A binder for this KTSC domain-containing protein from Alphaproteobacteria had to cover a surface built largely of β-strands, where aromatic and other nonpolar side chains lay among charged and polar groups. The chemical problem was to bury the nonpolar patches while giving new partners to the polar groups that lost their water. Every structure described here was modeled, and every binding outcome was predicted from those models rather than measured.

Target sequence: MKRDYEITRSNWNGIEIEIRWNRNYLVYDDQTHMAHLEVLSVKPDRAPLPITETGYKSHFTHVSTVEGYDSPEAFVEAWLDHASYAPAWREAQSAKAQLSLF

Starting binder sequence: QSEKERLKKRLIALAQAYVDIMKDREESGEAANFDVKEMVEDIAEYDPKAAAKVAKLLAKNGLTPKGLDKVLDEFTAYLKSQ

Folding the sequences together gives this model.
């Protein structure tokens, strides 16, 4: 179970990301288990995302958090969309846009 | 047994999971696509003091397979001493 990753690709705001999902990565005793989610920017390679400055995010989470969505891709896209509204992210993107004009 | 003992078990399991991932990525040549700070950040959601400890152990022992084994051993011993 720890090695059974579903690997998919999505495009978020022009950034191609790889999503790796293992719903049963860690089945802890007493019915506790953790699912494992990884998000990696692949085009551009390691491009920053609202959830990670380095283009890679690893997260152990409750499986119900992700499976409340239609797919791991849908969860990740919603997560990125929500995080992209943060002022720090919007300010960083505005600064990059101004620099690229030159 | 207690909430404290359940937390220790969870932190040990989480640290083991991250050590296993880092070793697997080293073997597959994907180490550059893994950020060690993710281990520290996930542990910090449960116990910021434990997160600080594992960060020190990572810096001390390095990220080779042998270094990561030492990180796991020393982190486990630290948690059991709490």
């Amino acid at each position: 179970m720890k090695r059974d990753y579903e690997i998919t690709r999505s495009n978020w705001n022009g950034i191609e990301i790889e999503i790796r999902w293992n719903r049963n990565y860690l089945v802890y005793d007493d019915q506790t288990h953790m699912a494992h989610l990884e998000v990696l920017s692949v085009k551009p390679d390691r491009a920053p995302l609202p959830i990670t400055e380095t283009g890679y995010k690893s997260h152990f989470t409750h499986v119900s958090t992700v499976e409340g969505y239609d797919s791991p891709e849908a969860f990740v896209e919603a997560w990125l969309d929500h995080a992209s509204y943060a002022p720090a992210w919007r300010e960083a993107q505005s600064a990059k846009a101004q620099l690229s004009l030159f | 047994q207690s909430e404290k003992e359940r937390l220790k078990k969870r932190l040990i399991a989480l640290a083991q999971a991250y050590v296993d991932i880092m070793k697997d990525r080293e073997e597959s040549g994907e180490a550059a696509n893994f950020d060690v700070k993710e281990m520290v950040e996930d542990i910090a959601e449960y116990d910021p003091k434990a997160a600080a400890k594992v960060a020190k152990l990572l810096a001390k022992n390095g990220l080779t397979p042998k270094g990561l084994d030492k990180v796991l051993d020393e982190f486990t011993a630290y948690l059991k001493s709490q």

The 82-residue minibinder met the target through helix 1, helix 2 and the loop between them. Helix 1 lay against target Y25, Y28 and F60, the loop reached target R20, R46 and Y56, and helix 2 made polar contacts with the target strand bearing K57 and S58. Each mutant was made from, and compared with, the template, meaning the best design up to that point. All mutations were in the binder.

The first mutant combined R10->M and A13->K in helix 1 with E45->G in helix 2. R10 had grazed target T32 and M34, A13 had rested on target Y28, and E45 had lightly touched target H59. The mutant ranked far lower than the template. It could not be placed on the target with confidence, and the loss could not be assigned to any one mutation.

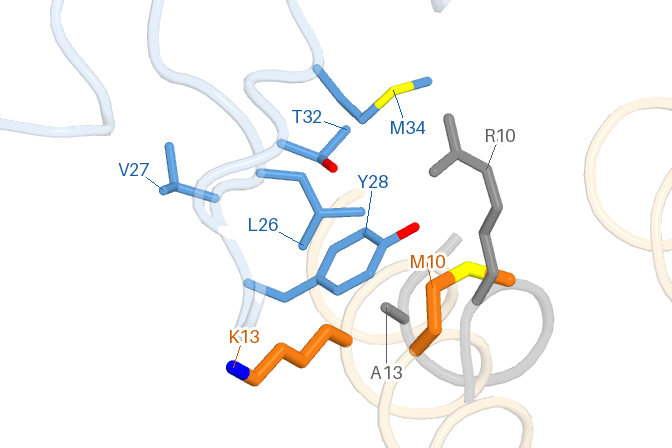
A13->K and R10->M near target Y28, T32 and M34, with old side chains in gray, new ones in orange and target residues in blue. The close-ups each come from a single predicted structure, whose polar contacts are dashed; the text goes by what most predictions agree on, which may be fewer bonds.

Y18->G removed a helix 1 side chain that had hydrogen-bonded to target S58 and lain against S58 and F60. This was predicted to impair binding severely, and no reliable arrangement of the complex emerged. Glycine probably left a gap in the packing and may also have loosened the helix.

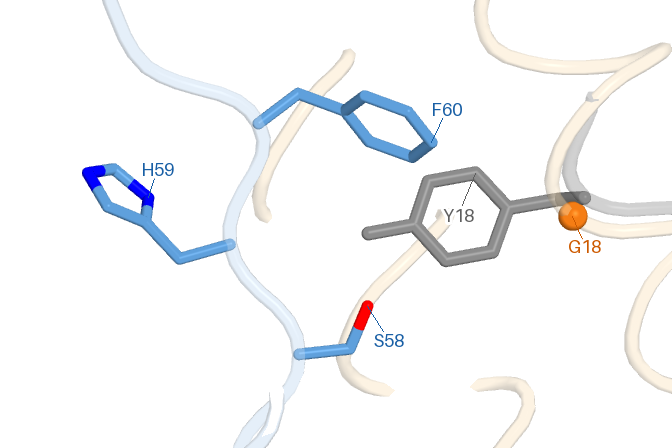
Y18->G, superimposed on the template's pose, with target S58, H59 and F60.

In the loop, A32->G altered a residue whose backbone had formed a hydrogen bond to target R46. The ranking hardly moved, and the template was retained. G32 only brushed R46, while binder A17 lost its backbone hydrogen bond to target Y25 and binder I21 its packing on that ring. The alanine methyl group appeared dispensable.

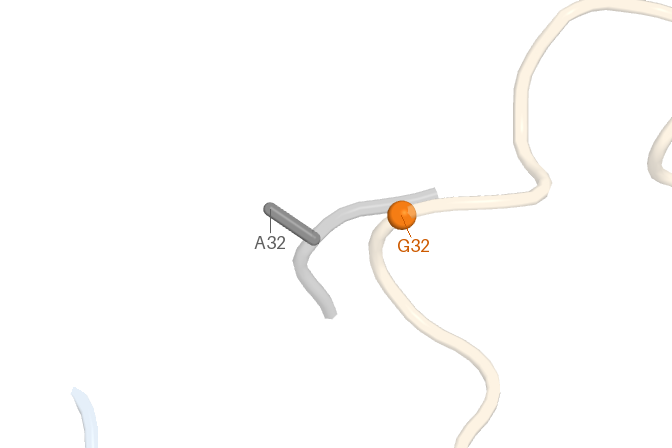
A32->G, with no target residue near enough to be drawn.

A13->I placed a branched side chain in helix 1, where alanine had contacted target Y28. Mutant and template came out about level in the prediction, so alanine stayed. I13 lay against target T32 and M34 instead, and binder Y18 stopped packing against target S58. The position seemed to accept the bulk by exchanging contacts, without a net benefit.

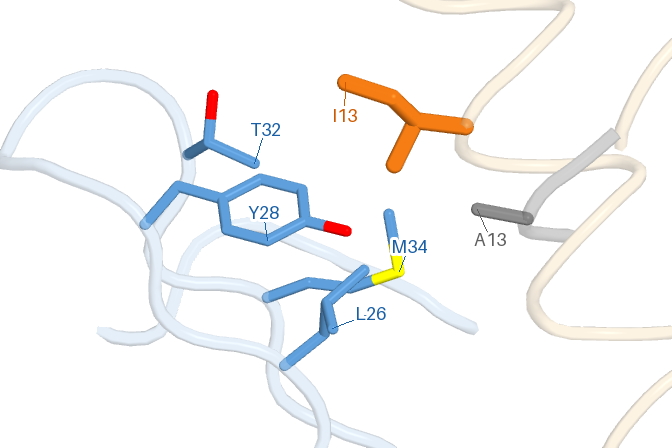
A13->I among target L26, Y28, T32 and M34.

Y18->H substituted a smaller ring for the tyrosine that had touched target F60 and hydrogen-bonded to target S58. It performed much like the template in silico and was not carried forward. H18 kept the F60 contact but lost those with S58; binder N33 gained contacts with target T54, and binder E38 lost its bond to the S58 backbone. Set beside the glycine result, this suggested that a ring against F60 mattered more than the tyrosine hydroxyl.

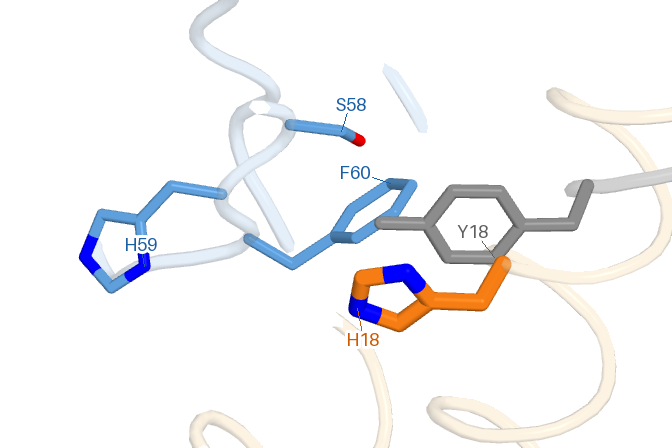
Y18->H beside target S58, H59 and F60.

Y18->R was then combined with the loop mutations E30->Q and F34->I. Y18 had engaged target S58 and F60, E30 had formed a salt bridge with target R20, and F34 had leaned on target Y56. The combination underperformed in silico, and its position on the target was uncertain. Removing aromatic rings or the ion pair could have contributed, but these effects were not separated.

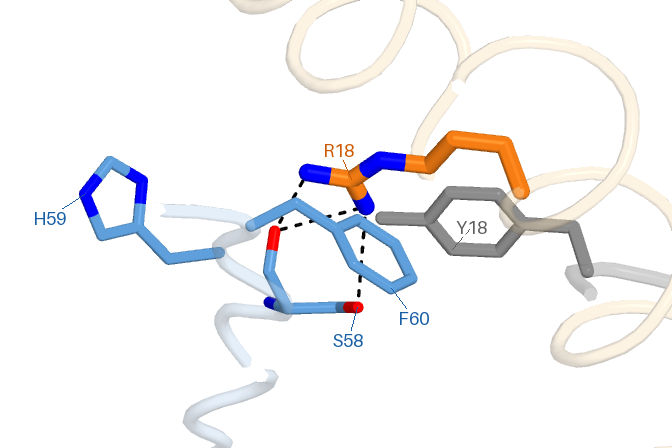
Y18->R beside target S58, H59 and F60.

A17->Y enlarged a helix 1 residue that had nestled against target Y25 and F60, with a backbone hydrogen bond to Y25. The mutant came out far behind in the prediction. Modeling gave no dependable placement, so the cause could only be inferred: the space beside those target rings was probably too narrow for tyrosine.

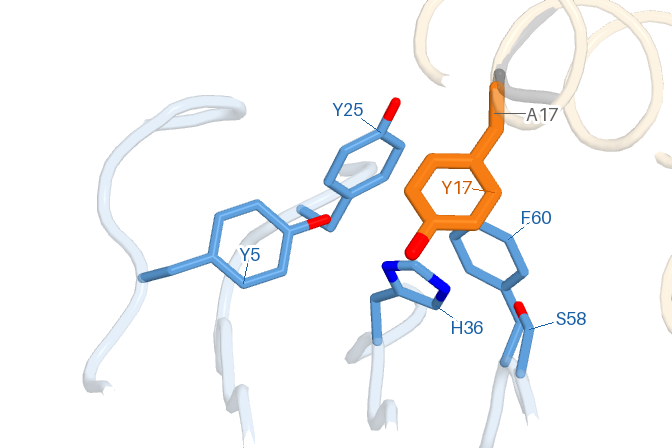
A17->Y, superimposed on the template's pose, with target Y5, Y25, H36, S58 and F60.

In helix 2, E38->D shortened an acidic side chain by one methylene group. Binder E38 had lain along target Y56, K57 and S58, forming a salt bridge with K57 and a hydrogen bond to the S58 backbone. The mutation was predicted to stabilize the complex greatly, and this mutant became the template. D38 kept both polar interactions and gave up the Y56 contact. Binder N33 now touched target Y56 and hydrogen-bonded to target R46, although binder A17 lost its bond to target Y25. The shorter, less flexible acid plausibly reached the same partners at a lower conformational cost.

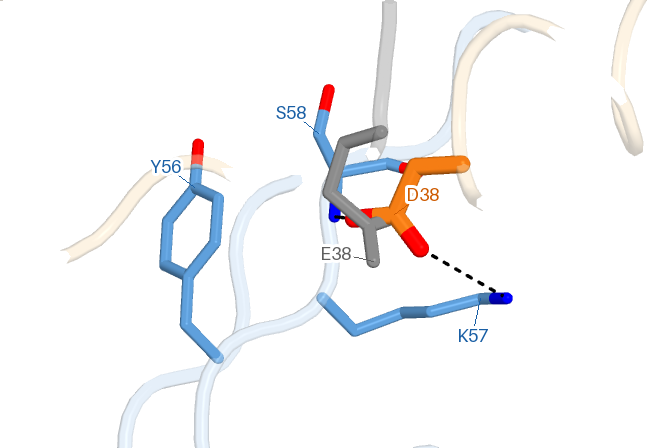
E38->D alongside target Y56, K57 and S58.

R6->M removed a positive charge early in helix 1, where arginine had rested against target Q31. Predicted binding was essentially unchanged, and the template stood. M6 made only glancing contact with Q31, and binder I21 lost its packing against target H36. The charge at position 6 apparently contributed little.

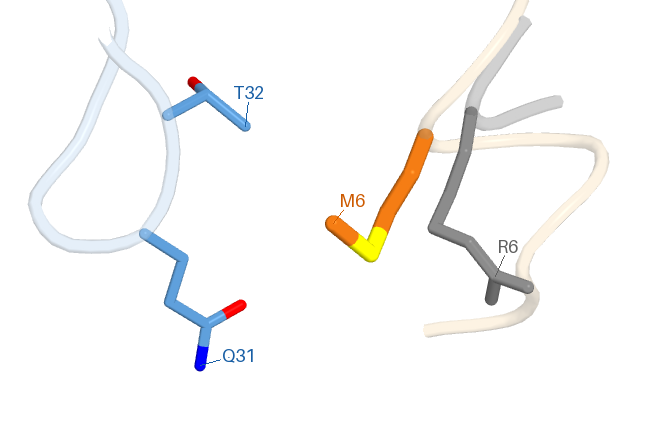
R6->M near target Q31 and T32.

R6->Y replaced the same arginine, the neighbor of target Q31, with an aromatic residue. This mutant ranked about equal to the template and was set aside. Y6 preserved the packing against Q31. With arginine, methionine and tyrosine faring alike, the position seemed to be a permissive one.

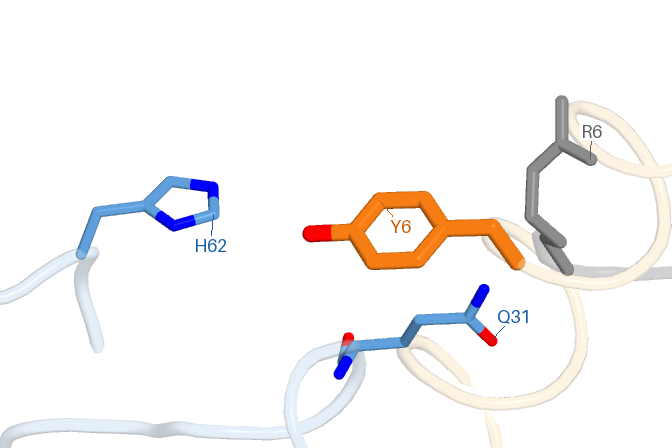
R6->Y near target Q31 and H62.

D42->N exchanged an acid for an amide in helix 2. D42 had contacted target H59, hydrogen-bonding both to it and to the backbone of target F60. The mutant outperformed the template in silico and took its place. N42 retained only the F60 backbone bond, but binder D38 gained a hydrogen bond to H59, binder Y18 switched its hydrogen bonding from target S58 to the F60 backbone, and binder K9 met target T32. The benefit may have come from this rearranged network rather than from neutrality as such.

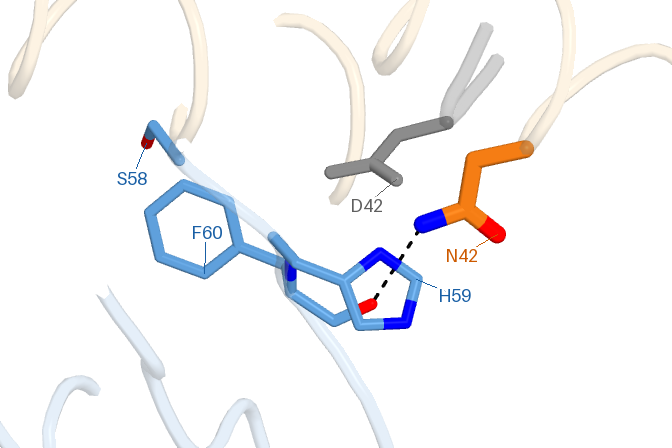
D42->N alongside target S58, H59 and F60.

N33->L made a loop position nonpolar; in the new template, the asparagine had only skimmed target R46, T54 and Y56. The mutant ranked lower. L33 settled against R46 and Y56, while the contacts of helix 1 shifted: binder A17 and Y18 gained some, but R6, R10 and A13 lost theirs with target Q31, H33 and T32, respectively. Closer packing at the loop may have drawn the start of the helix away.

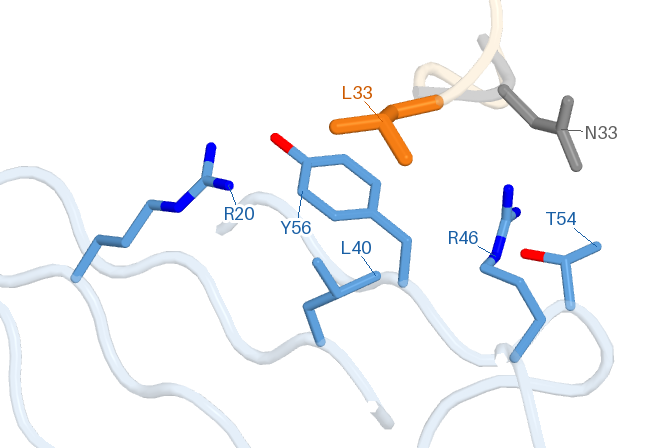
N33->L among target R20, L40, R46, T54 and Y56.

A17->W introduced an indole where the helix 1 alanine had been touching target F60. A large destabilization of the complex was predicted. W17 contacted target Y25, L26, M34 and F60, yet binder K9 lost its salt bridge with target D29 and its contact with T32, and binder R6 left target Q31. As with tyrosine, the bulk probably kept the helix from seating well, however extensive the local packing.

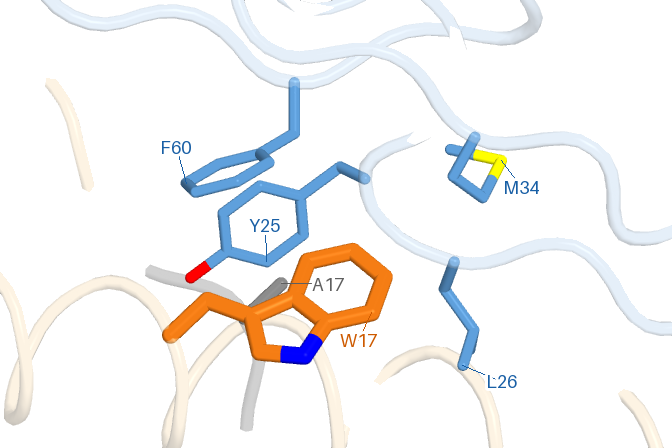
A17->W among target Y25, L26, M34 and F60.

N42->M replaced the helix 2 amide that had hydrogen-bonded to the backbone of target F60. The mutant underperformed by a wide margin in silico. M42 scarcely reached target F60 and T61, and binder R6, K9 and R10 also lost contacts. Methionine could not supply the backbone hydrogen bond that both aspartate and asparagine had made, which was the likeliest cause.

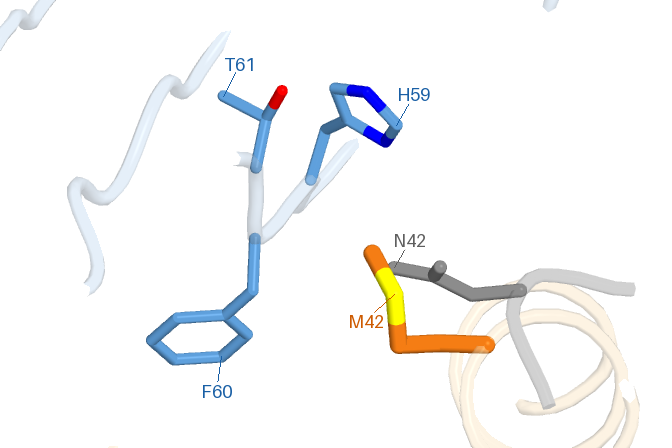
N42->M alongside target H59, F60 and T61.

A32->Y put a large ring in the loop, where alanine had been in marginal contact with target R46. This mutant came out behind in the prediction. Y32 hydrogen-bonded to target R20 and lay against target L40, R46 and Y56, but binder R6, K9 and R10 lost contacts with target Q31, T32 and H33. As with leucine at position 33, bulk in the loop seemed to gain local contacts at the expense of helix 1.

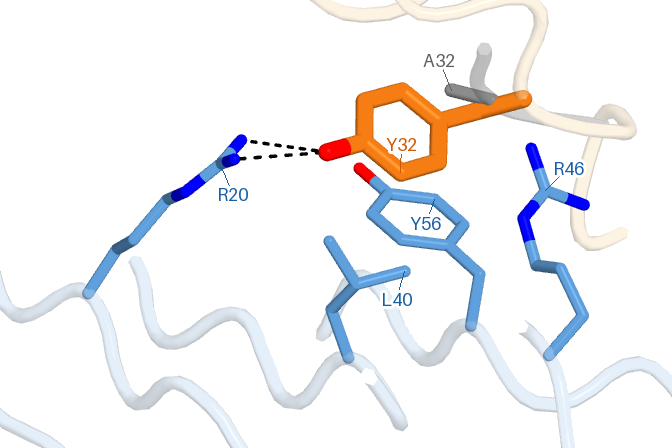
A32->Y among target R20, L40, R46 and Y56.

Y18->H, A32->G and N42->D were introduced together. Y18 had rested on target F60, both Y18 and N42 had hydrogen-bonded to its backbone, and A32 had just reached target R46. The combination was predicted to improve binding and became the template. H18 fitted against target S58 and F60, G32 made no persistent contact, and D42 bonded to both target H59 and the F60 backbone. Binder D38 regained its bond to the S58 backbone and binder E41 paired with target K57, whereas binder E30 lost its salt bridge with target R20, and binder K9 and A13 left target T32. Earlier, H18 and G32 had each been neutral and D42 had ranked below N42, so the gain probably depended on the combination, perhaps through a better seating of helix 2.

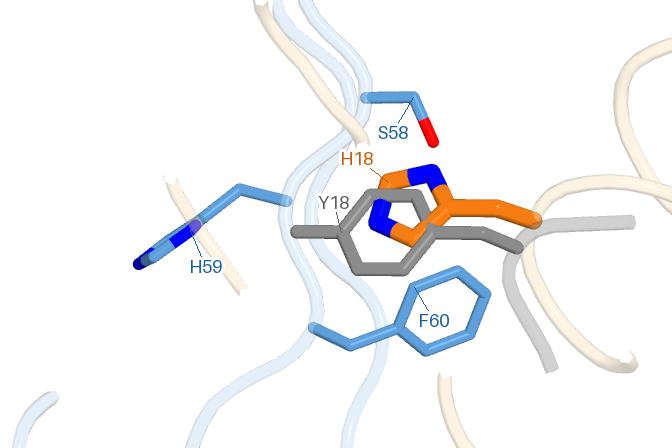
Y18->H in the combined mutant, beside target S58, H59 and F60.

D38->E lengthened the helix 2 acid that had lain against target K57 and S58, pairing with the lysine and bonding to the serine backbone. The mutant ranked far lower. Binder E38 kept the K57 salt bridge but lost S58. Binder H18 also parted from S58, and binder D42 from target H59, although binder E30 recovered its pairing with target R20. The extra methylene group probably displaced its neighbors from the strand, in agreement with the earlier comparison of these two acids.

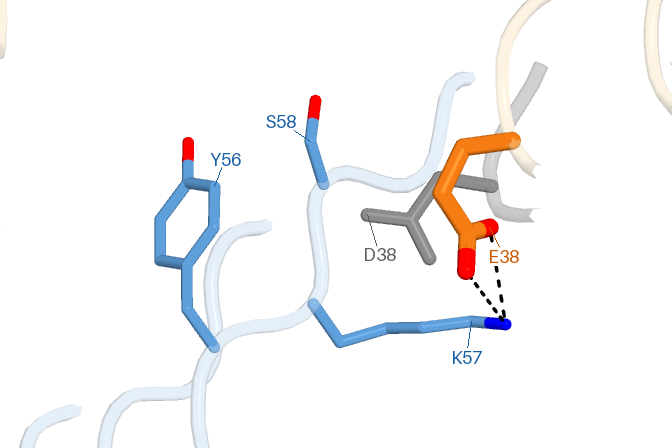
D38->E alongside target Y56, K57 and S58.

The best design overall carried Y18->H, A32->G and E38->D, with position 42 back at its original aspartate. It ranked far higher than the starting binder, and its interface was predicted with confidence.

Final binder sequence: QSEKERLKKRLIALAQAHVDIMKDREESGEAGNFDVKDMVEDIAEYDPKAAAKVAKLLAKNGLTPKGLDKVLDEFTAYLKSQ

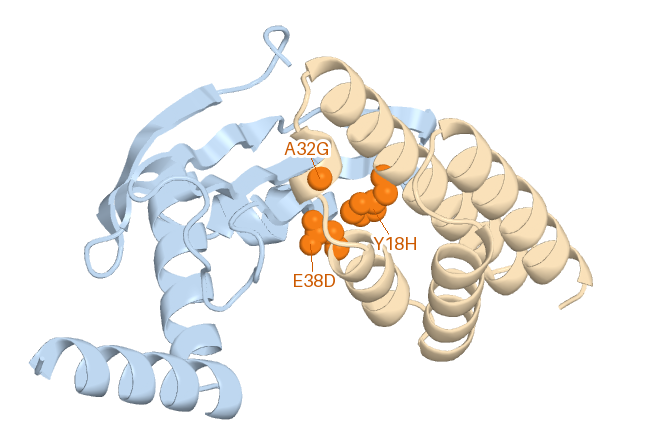
The whole final complex, with the target in pale blue, the binder in pale orange and the side chains that differ from the start as orange spheres.

Taken together, the predictions favored short polar side chains on helix 2, facing the target strand from K57 to F60. Aspartate at binder position 38, paired with target K57 and bonded to the S58 backbone, far outranked glutamate in both backgrounds. Position 42 was best served by a hydrogen-bonding partner for the F60 backbone, either aspartate or asparagine depending on its neighbors. Binder E41 and Y46 extended this polar face to target K57 and H62, though neither was varied.

On helix 1, the predictions favored a close fit around target F60, with a small residue at position 17 and a histidine or tyrosine ring at 18, flanked in the model by the binder's nonpolar L14 and I21. Positions 6 and 13 tolerated the single substitutions tried, and the loop did best with glycine or alanine at 32 and asparagine at 33. The choices predicted to impair binding included large aromatics at 17, glycine at 18, methionine at 42, tyrosine at 32 and leucine at 33. Several of these added contacts locally while the modeled interface lost others at the start of helix 1.